Designing a helical minibinder against a phage protein

The target was a phage protein, or possibly one domain of it: MENMTKTEMANVLAILLGMQGMEGQLMKMSIPAMQAMYNSLNKNAMAFNLAKQQERFAKEHQATAERRAASFEREVKHLKGKK

The starting design was a minibinder of 94 residues: SRKIRMLEEATRILDEVEDLYNREAGNPTQDFYDRFIATMDRFLVLAGELTREAEEALASGSSDSPEELRAILDTVNALVVKAKMLLYRLGQLN

The predicted pose of the binder on its target:
């Protein structure tokens, strides 16, 4: 909070709350109210970021495995089709 | 006690926000948004003050029961989750 402008905080809060497009309305909130809301969200920032990183790694590994399986399946299909 | 009265008032204010949403979200005017945000602001200021006071009392080893202070914080957290959902719903009206 100490290194954010009010506008930056409204933008961050809009993203975290799923209120994209409502930043102007959030700007009408008082600084203490925005701080209270941000502090609640910020308490879980490390856990949230770790969970996002773990999900990204899992999705990357799954996508790689799916590409390898699809390539193998196409090769098998191609060989069968040469009959 | 003071923290219990703050919790009761925070609950009442958040109920007011929910009631306002339920009555007027079907035809949202700028006046509706202004009143929603102003009432939500009152809730968040009070919830933040209560959270800070309860956390400070726990940290200092105050005369208040730690069990009561933790129960107050748990209730405030539940109210803030509800507030987050109301804000999310407000954003879905756009």

The site was a mostly helical stretch of the target, mixing greasy side chains (Leu17, Met19, Met22, Met29, Met37) with polar ones (Gln25, Lys28, Ser30, Lys43). The binder's second helix lay along target Gln25 to Met37 and reached Lys43, while its third helix met the region from Leu17 to Met22.

All structures and binding outcomes here were computed, not measured. Each design was built on the best one so far, called the baseline, and every change was made in the binder.

Design 1. The binding outlook for Asp41Tyr with Asn94Asp was likely very negative. Asp41, on the second helix, had hydrogen bonded to target Ser30, including its backbone, and rested against Ala33. Asn94, at the binder's tail, had only grazed the target. The variant could not be placed reliably. Swapping a compact hydrogen bond acceptor for a bulky ring seemed the likelier cause, though the changes were not separated.

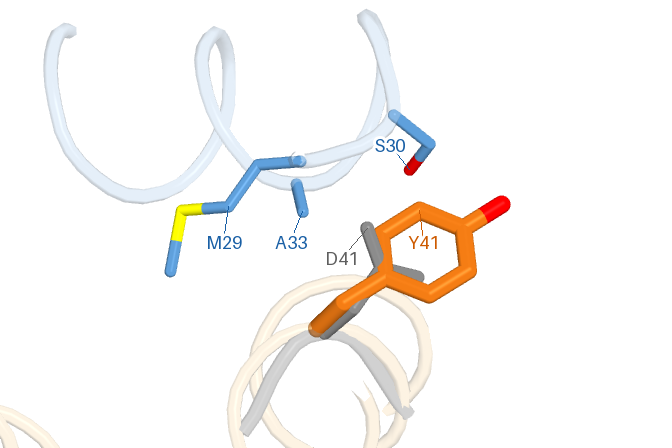
Asp41Tyr beside target Met29, Ser30 and Ala33, with the old side chain in gray, the new one in orange and target residues in blue. These views use one predicted model apiece and draw its polar contacts as dashes; the text follows the consensus of the predictions, so the two can differ.

Design 2. Against the baseline, Leu87Glu likely lost on binding by a wide margin. Leu87, on the third helix, had nestled against target Leu17 and Met19, and with glutamate there the model found no convincing complex. Burying a charge among hydrocarbon and sulfur is costly, which probably explained the loss.

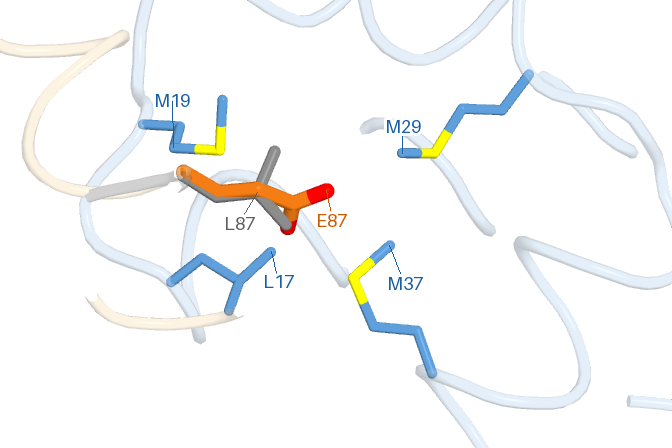
Leu87Glu near target Leu17, Met19, Met29 and Met37.

Design 3. For the variant with Gln30Ala and Leu44Lys, predicted affinity fell far below the baseline. Gln30 had hydrogen bonded to target Gln25, while Leu44, further along the second helix, had covered Met29, Ala33 and Met37. No trustworthy pose emerged. Alanine could not make that hydrogen bond, and lysine brought a charge to a nonpolar patch, so either could have contributed.

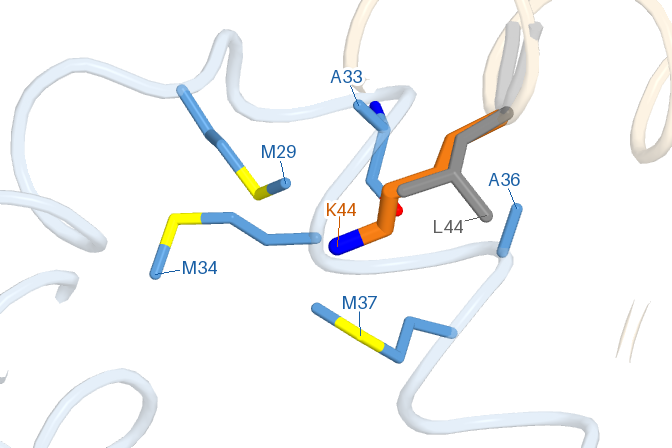
Leu44Lys near target Met29, Ala33 and Met37.

Design 4. Ile37Met with Thr51Glu was predicted to make binding about the same. Ile37 had touched target Gln25, Lys28 and Met29, whereas the more flexible methionine kept Met29 and reached Leu26. Thr51 had only brushed target Lys43, and glutamate formed a salt bridge with it. Exposed salt bridges often add little, because water already satisfies both charges. The starting design remained the baseline.

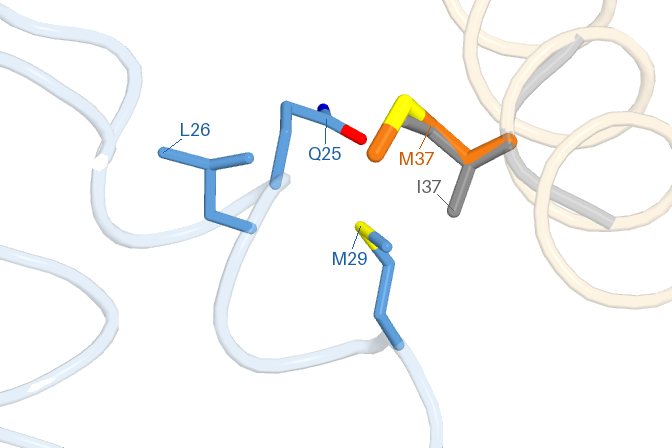
Ile37Met beside target Gln25, Leu26 and Met29.

Design 5. With Leu44Ile and Tyr88Phe, the binding outlook was likely much poorer. Leu44 had sat on the patch of target Met29, Ala33 and Met37, and Tyr88 had leaned on Gly18. Both changes looked mild, one moving a branch toward the backbone and the other removing a hydroxyl, yet the binder's placement became uncertain. The old contacts did not show which mattered.

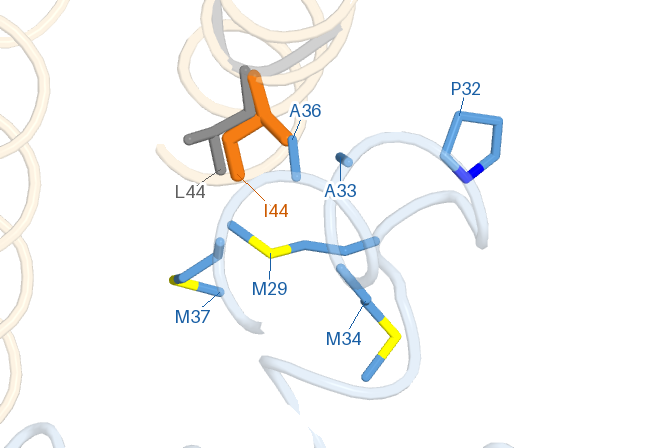
Leu44Ile near target Met29, Ala33 and Met37.

Design 6. Against the baseline, Tyr33Thr, Leu44Tyr and Val45Gln together likely won on binding by a large margin. Thr33 kept the contact with target Gln25 but gave up Met22. Tyr44 left Met29 and spread over Ala33, Ala36 and Met37, where small alanines plausibly left room for a ring. Gln45 stayed on Ala33 and added a hydrogen bond to Ser30, which valine could not offer.

Nearby, binder Asp41 traded Ala33 for Met29, Ile37 lost Lys28, and Gln30 lost its hydrogen bond to Gln25. No single change could claim the gain, and all three entered the new baseline.

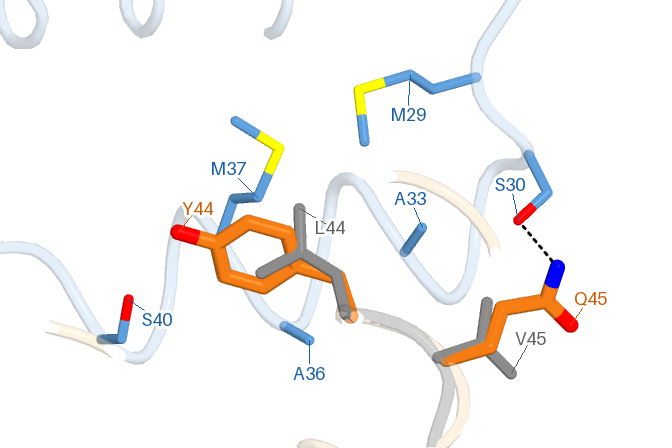
Leu44Tyr and Val45Gln beside target Met29, Ser30, Ala33, Ala36 and Met37.

Design 7. For the Tyr44Ile and Met85Ile variant, modelled affinity dropped steeply from the baseline. Tyr44 had covered target Ala33, Ala36 and Met37, while Met85, on the third helix, had stretched along Phe48, Ala51 and Glu55. The prediction did not settle on a credible complex. Isoleucine has less reach than either residue and may have fitted poorly at either spot.

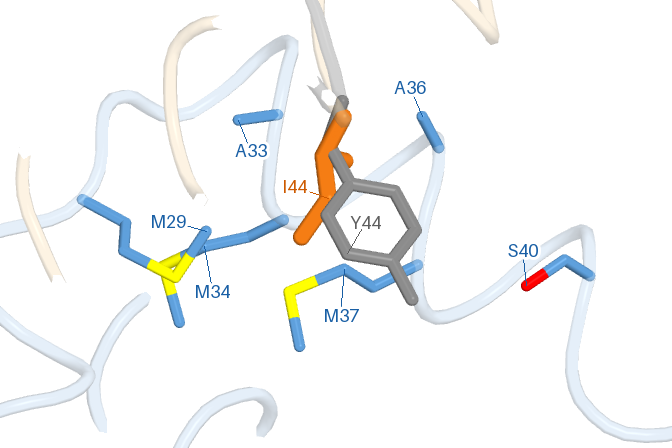
Tyr44Ile near target Ala33, Ala36 and Met37.

Design 8. Asp41Trp with Gly91Ile was expected to make binding much weaker. Asp41 had touched target Met29 and hydrogen bonded to Ser30, and Gly91 had skimmed Gly18, Met19 and Met22. The variant had no dependable docked position. Both changes added bulk close to the target, and tryptophan could not replace aspartate as an acceptor, so crowding and lost hydrogen bonds were both plausible causes.

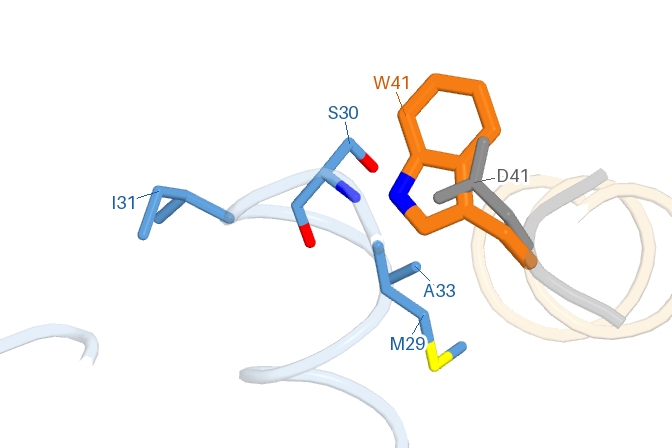
Asp41Trp near target Met29, Ser30 and Ala33.

Design 9. For Tyr44Ile alone, the binding outlook was likely strongly negative. Without the ring that had lain on target Ala33, Ala36 and Met37, the model could not position the binder with confidence. This change was therefore enough to account for design 7, leaving the effect of Met85Ile unknown.

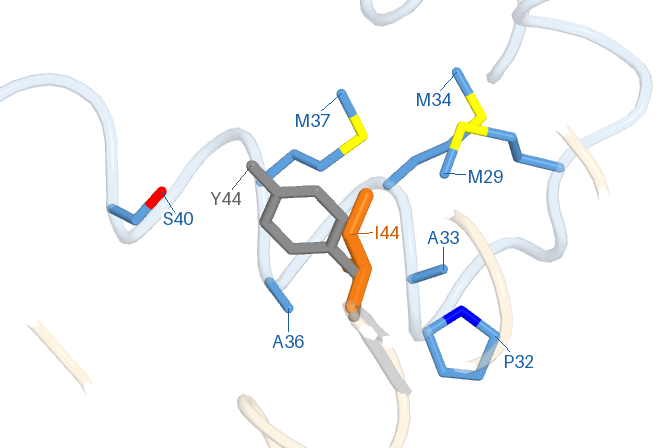
Tyr44Ile with target Met29, Ala33, Ala36, Met37 and Ser40.

Design 10. Against the baseline, Glu55Tyr with Val80Phe likely won on binding. Binder Glu55 had formed a salt bridge with target Lys43, and tyrosine made no lasting contact in its place. On the third helix, Val80 had scarcely reached target Ser40, whereas phenylalanine settled against it. Binder Leu87 gained contact with Leu17 as Lys84 lost it, and Val81 came away from Asn44 and Ala47.

The larger ring may have filled a gap, though it was not tested alone. Both changes were carried forward.

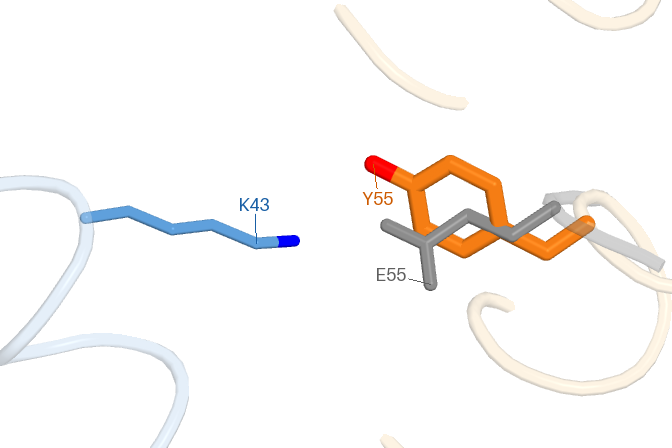
Glu55Tyr beside target Lys43.

Design 11. For the variant with Ile37Met, Asp41Val and Asn77Asp, computed affinity fell sharply relative to the baseline. Ile37 had rested on target Gln25 and Met29, Asp41 had bonded to Ser30, and Asn77 had held no steady contact. No reliable complex was found. Since Ile37Met had been tolerated in design 4, suspicion fell mainly on valine, whose side chain cannot hydrogen bond, although the new charge at 77 could not be excluded.

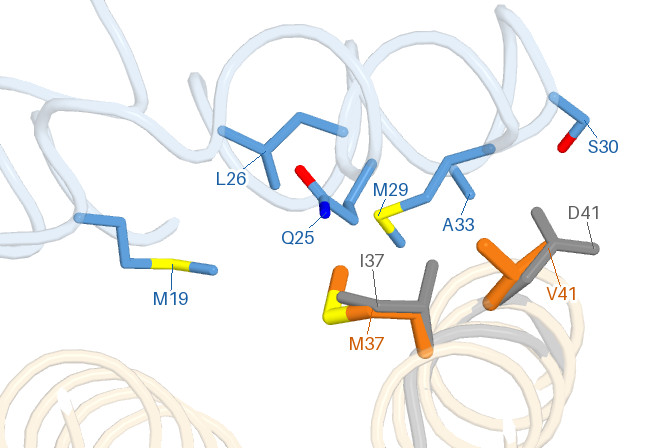
Asp41Val and Ile37Met near target Gln25, Met29, Ser30 and Ala33.

Design 12. Tyr44Ile, now on the baseline carrying Phe80, was predicted to make binding far weaker. This time there was a pose to inspect. Ile44 touched target Met29, Ala33 and Met37, giving up tyrosine's contact with Ala36. Binder Phe80 and Lys84 picked up Met37, Lys84 regained Leu17, and Ile37 lost Gln25.

These contacts did not explain so large a drop, since the starting leucine had touched the same residues as Ile44. Isoleucine's branch next to the backbone may have suited this helical position poorly.

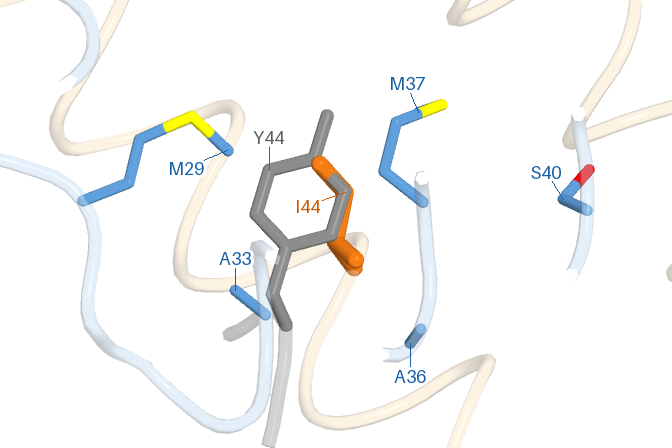
Tyr44Ile against target Met29, Ala33, Ala36 and Met37.

Design 13. The binding outlook for Gln45Leu with Leu90Tyr was likely negative. Leu45 kept target Ala33 and added Pro32, but lost glutamine's hydrogen bond to Ser30. Tyr90 kept leucine's contact with Met22, added Met19 and hydrogen bonded to Gln25. The new contacts did not yield a better design, perhaps because the bond to Ser30 was worth more or because the ring fitted awkwardly.

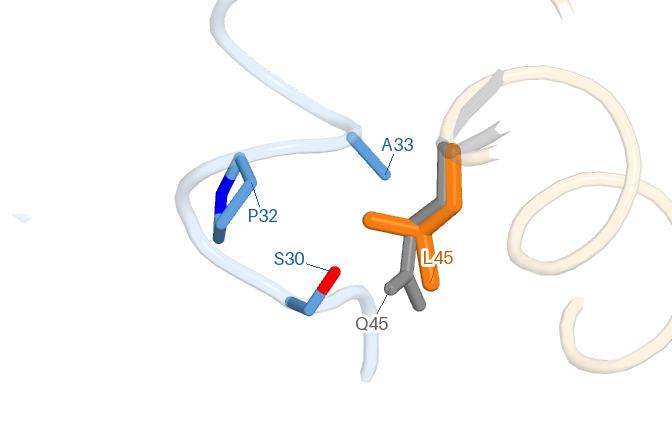
Gln45Leu beside target Ser30, Pro32 and Ala33.

Design 14. Against the baseline, Gln30Leu with Asp41Tyr likely lost heavily on binding. Binder Gln30 had by now only glanced off target Gln25 and Lys28, while Asp41 had still gripped Ser30. The variant's pose was unresolved. Every replacement of Asp41 had gone this way, which pointed to its hydrogen bonds, although another change had always come along.

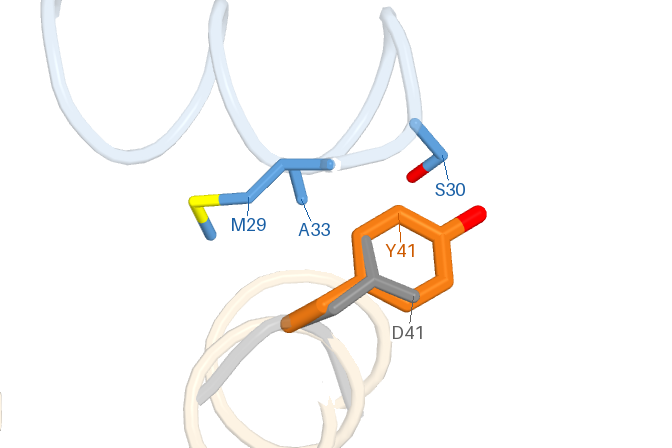
Asp41Tyr next to target Met29, Ser30 and Ala33.

Design 15. For the Lys84Ala variant, predicted affinity rose above the baseline. Lys84 had lain against target Leu41, and alanine touched Phe48 instead. Along the same helix, binder Asn77 gained packing and a hydrogen bond with target Asn44, and Val81 regained that residue too. Removing a long, charged side chain from nonpolar surroundings probably let the third helix sit more snugly. Ala84 joined the baseline.

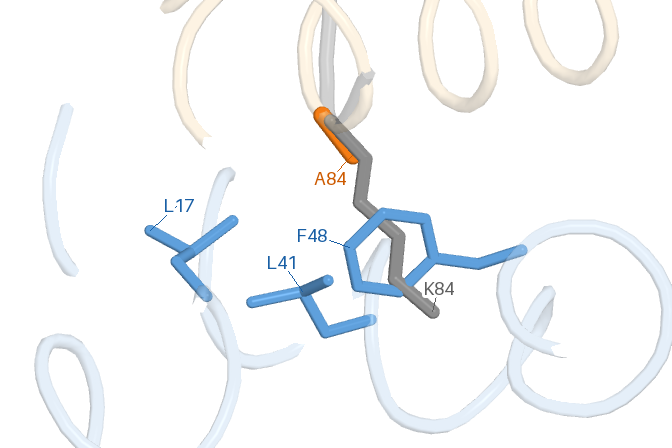
Lys84Ala near target Leu17, Leu41 and Phe48.

Design 16. Thr33Tyr with Tyr44Leu was expected to make binding little different. These changes restored two starting residues. Position 33 moved from target Gln25 to Met22, and position 44 exchanged Ala36 for Met29 while keeping Ala33 and Met37. Binder Ile37, Met40 and Phe80 gained Lys28, Met29 and Ala36 respectively, while Ile37 lost Gln25, Asp41 lost Met29 and Asn77 lost its hydrogen bond to Asn44.

The tie suggested that position 44 did not need a ring. It also hinted that Gln45 had mattered in design 6, though the background had changed since then. The baseline was kept.

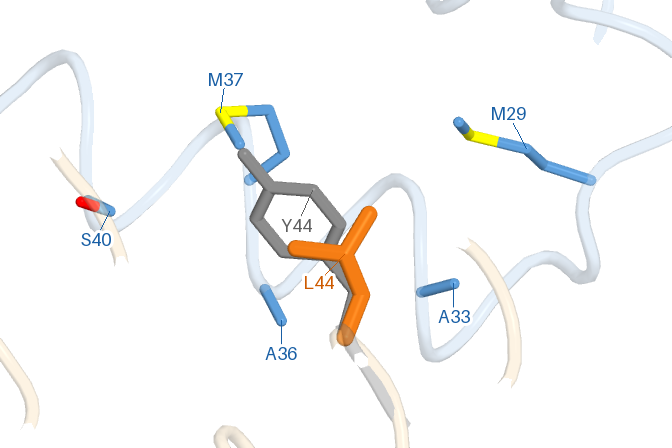
Tyr44Leu beside target Met29, Ala33, Ala36 and Met37.

The best design overall was design 15, carrying Tyr33Thr, Leu44Tyr, Val45Gln, Glu55Tyr, Val80Phe and Lys84Ala. It was predicted to bind far better than the start, with a confidently modelled interface.

Its sequence was: SRKIRMLEEATRILDEVEDLYNREAGNPTQDFTDRFIATMDRFYQLAGELTREAYEALASGSSDSPEELRAILDTVNALFVKAAMLLYRLGQLN

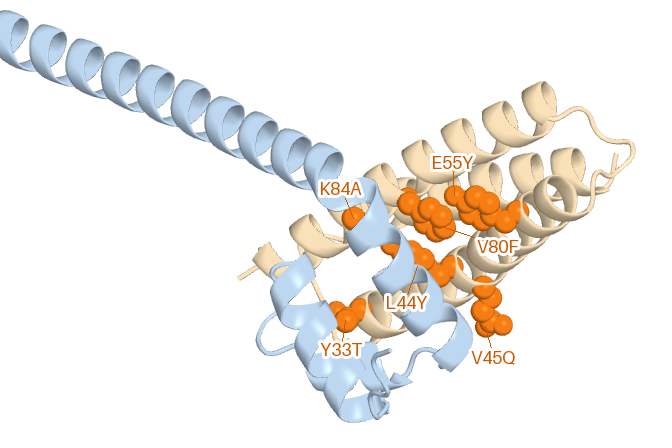
The final complex, with the target in pale blue, the binder in pale orange and side chains that differ from the start as orange spheres.

For this target, the predictions favored a binder that paired hydrogen bonds at Ser30 with well-fitted nonpolar contacts around it. On the binder's second helix, that meant Asp41 and Gln45 bonding to target Ser30, and tyrosine or leucine at 44 covering Ala33 and Met37. Binder Ile37 rested on Met29, and Asp34, never varied, paired with Lys28.

On the third helix, the predictions favored nonpolar Leu87 against target Leu17 and Met19, and a small alanine at 84 beside Phe48. The best design also placed Phe80 on Ser40, Asn77 and Val81 on Asn44, Met85 and Tyr88 on Phe48 and Lys52, and Leu90 on Met22, with Arg89 forming a salt bridge to target Glu55. The separate worth of those contacts was not established.

The clearest things to avoid were isoleucine at binder position 44 and glutamate at 87, and lysine at 84 did less well than alanine. Aromatic or nonpolar replacements for Asp41, and lysine at 44, also looked risky, though they were only tried alongside other changes. Salt bridges to target Lys43 appeared dispensable.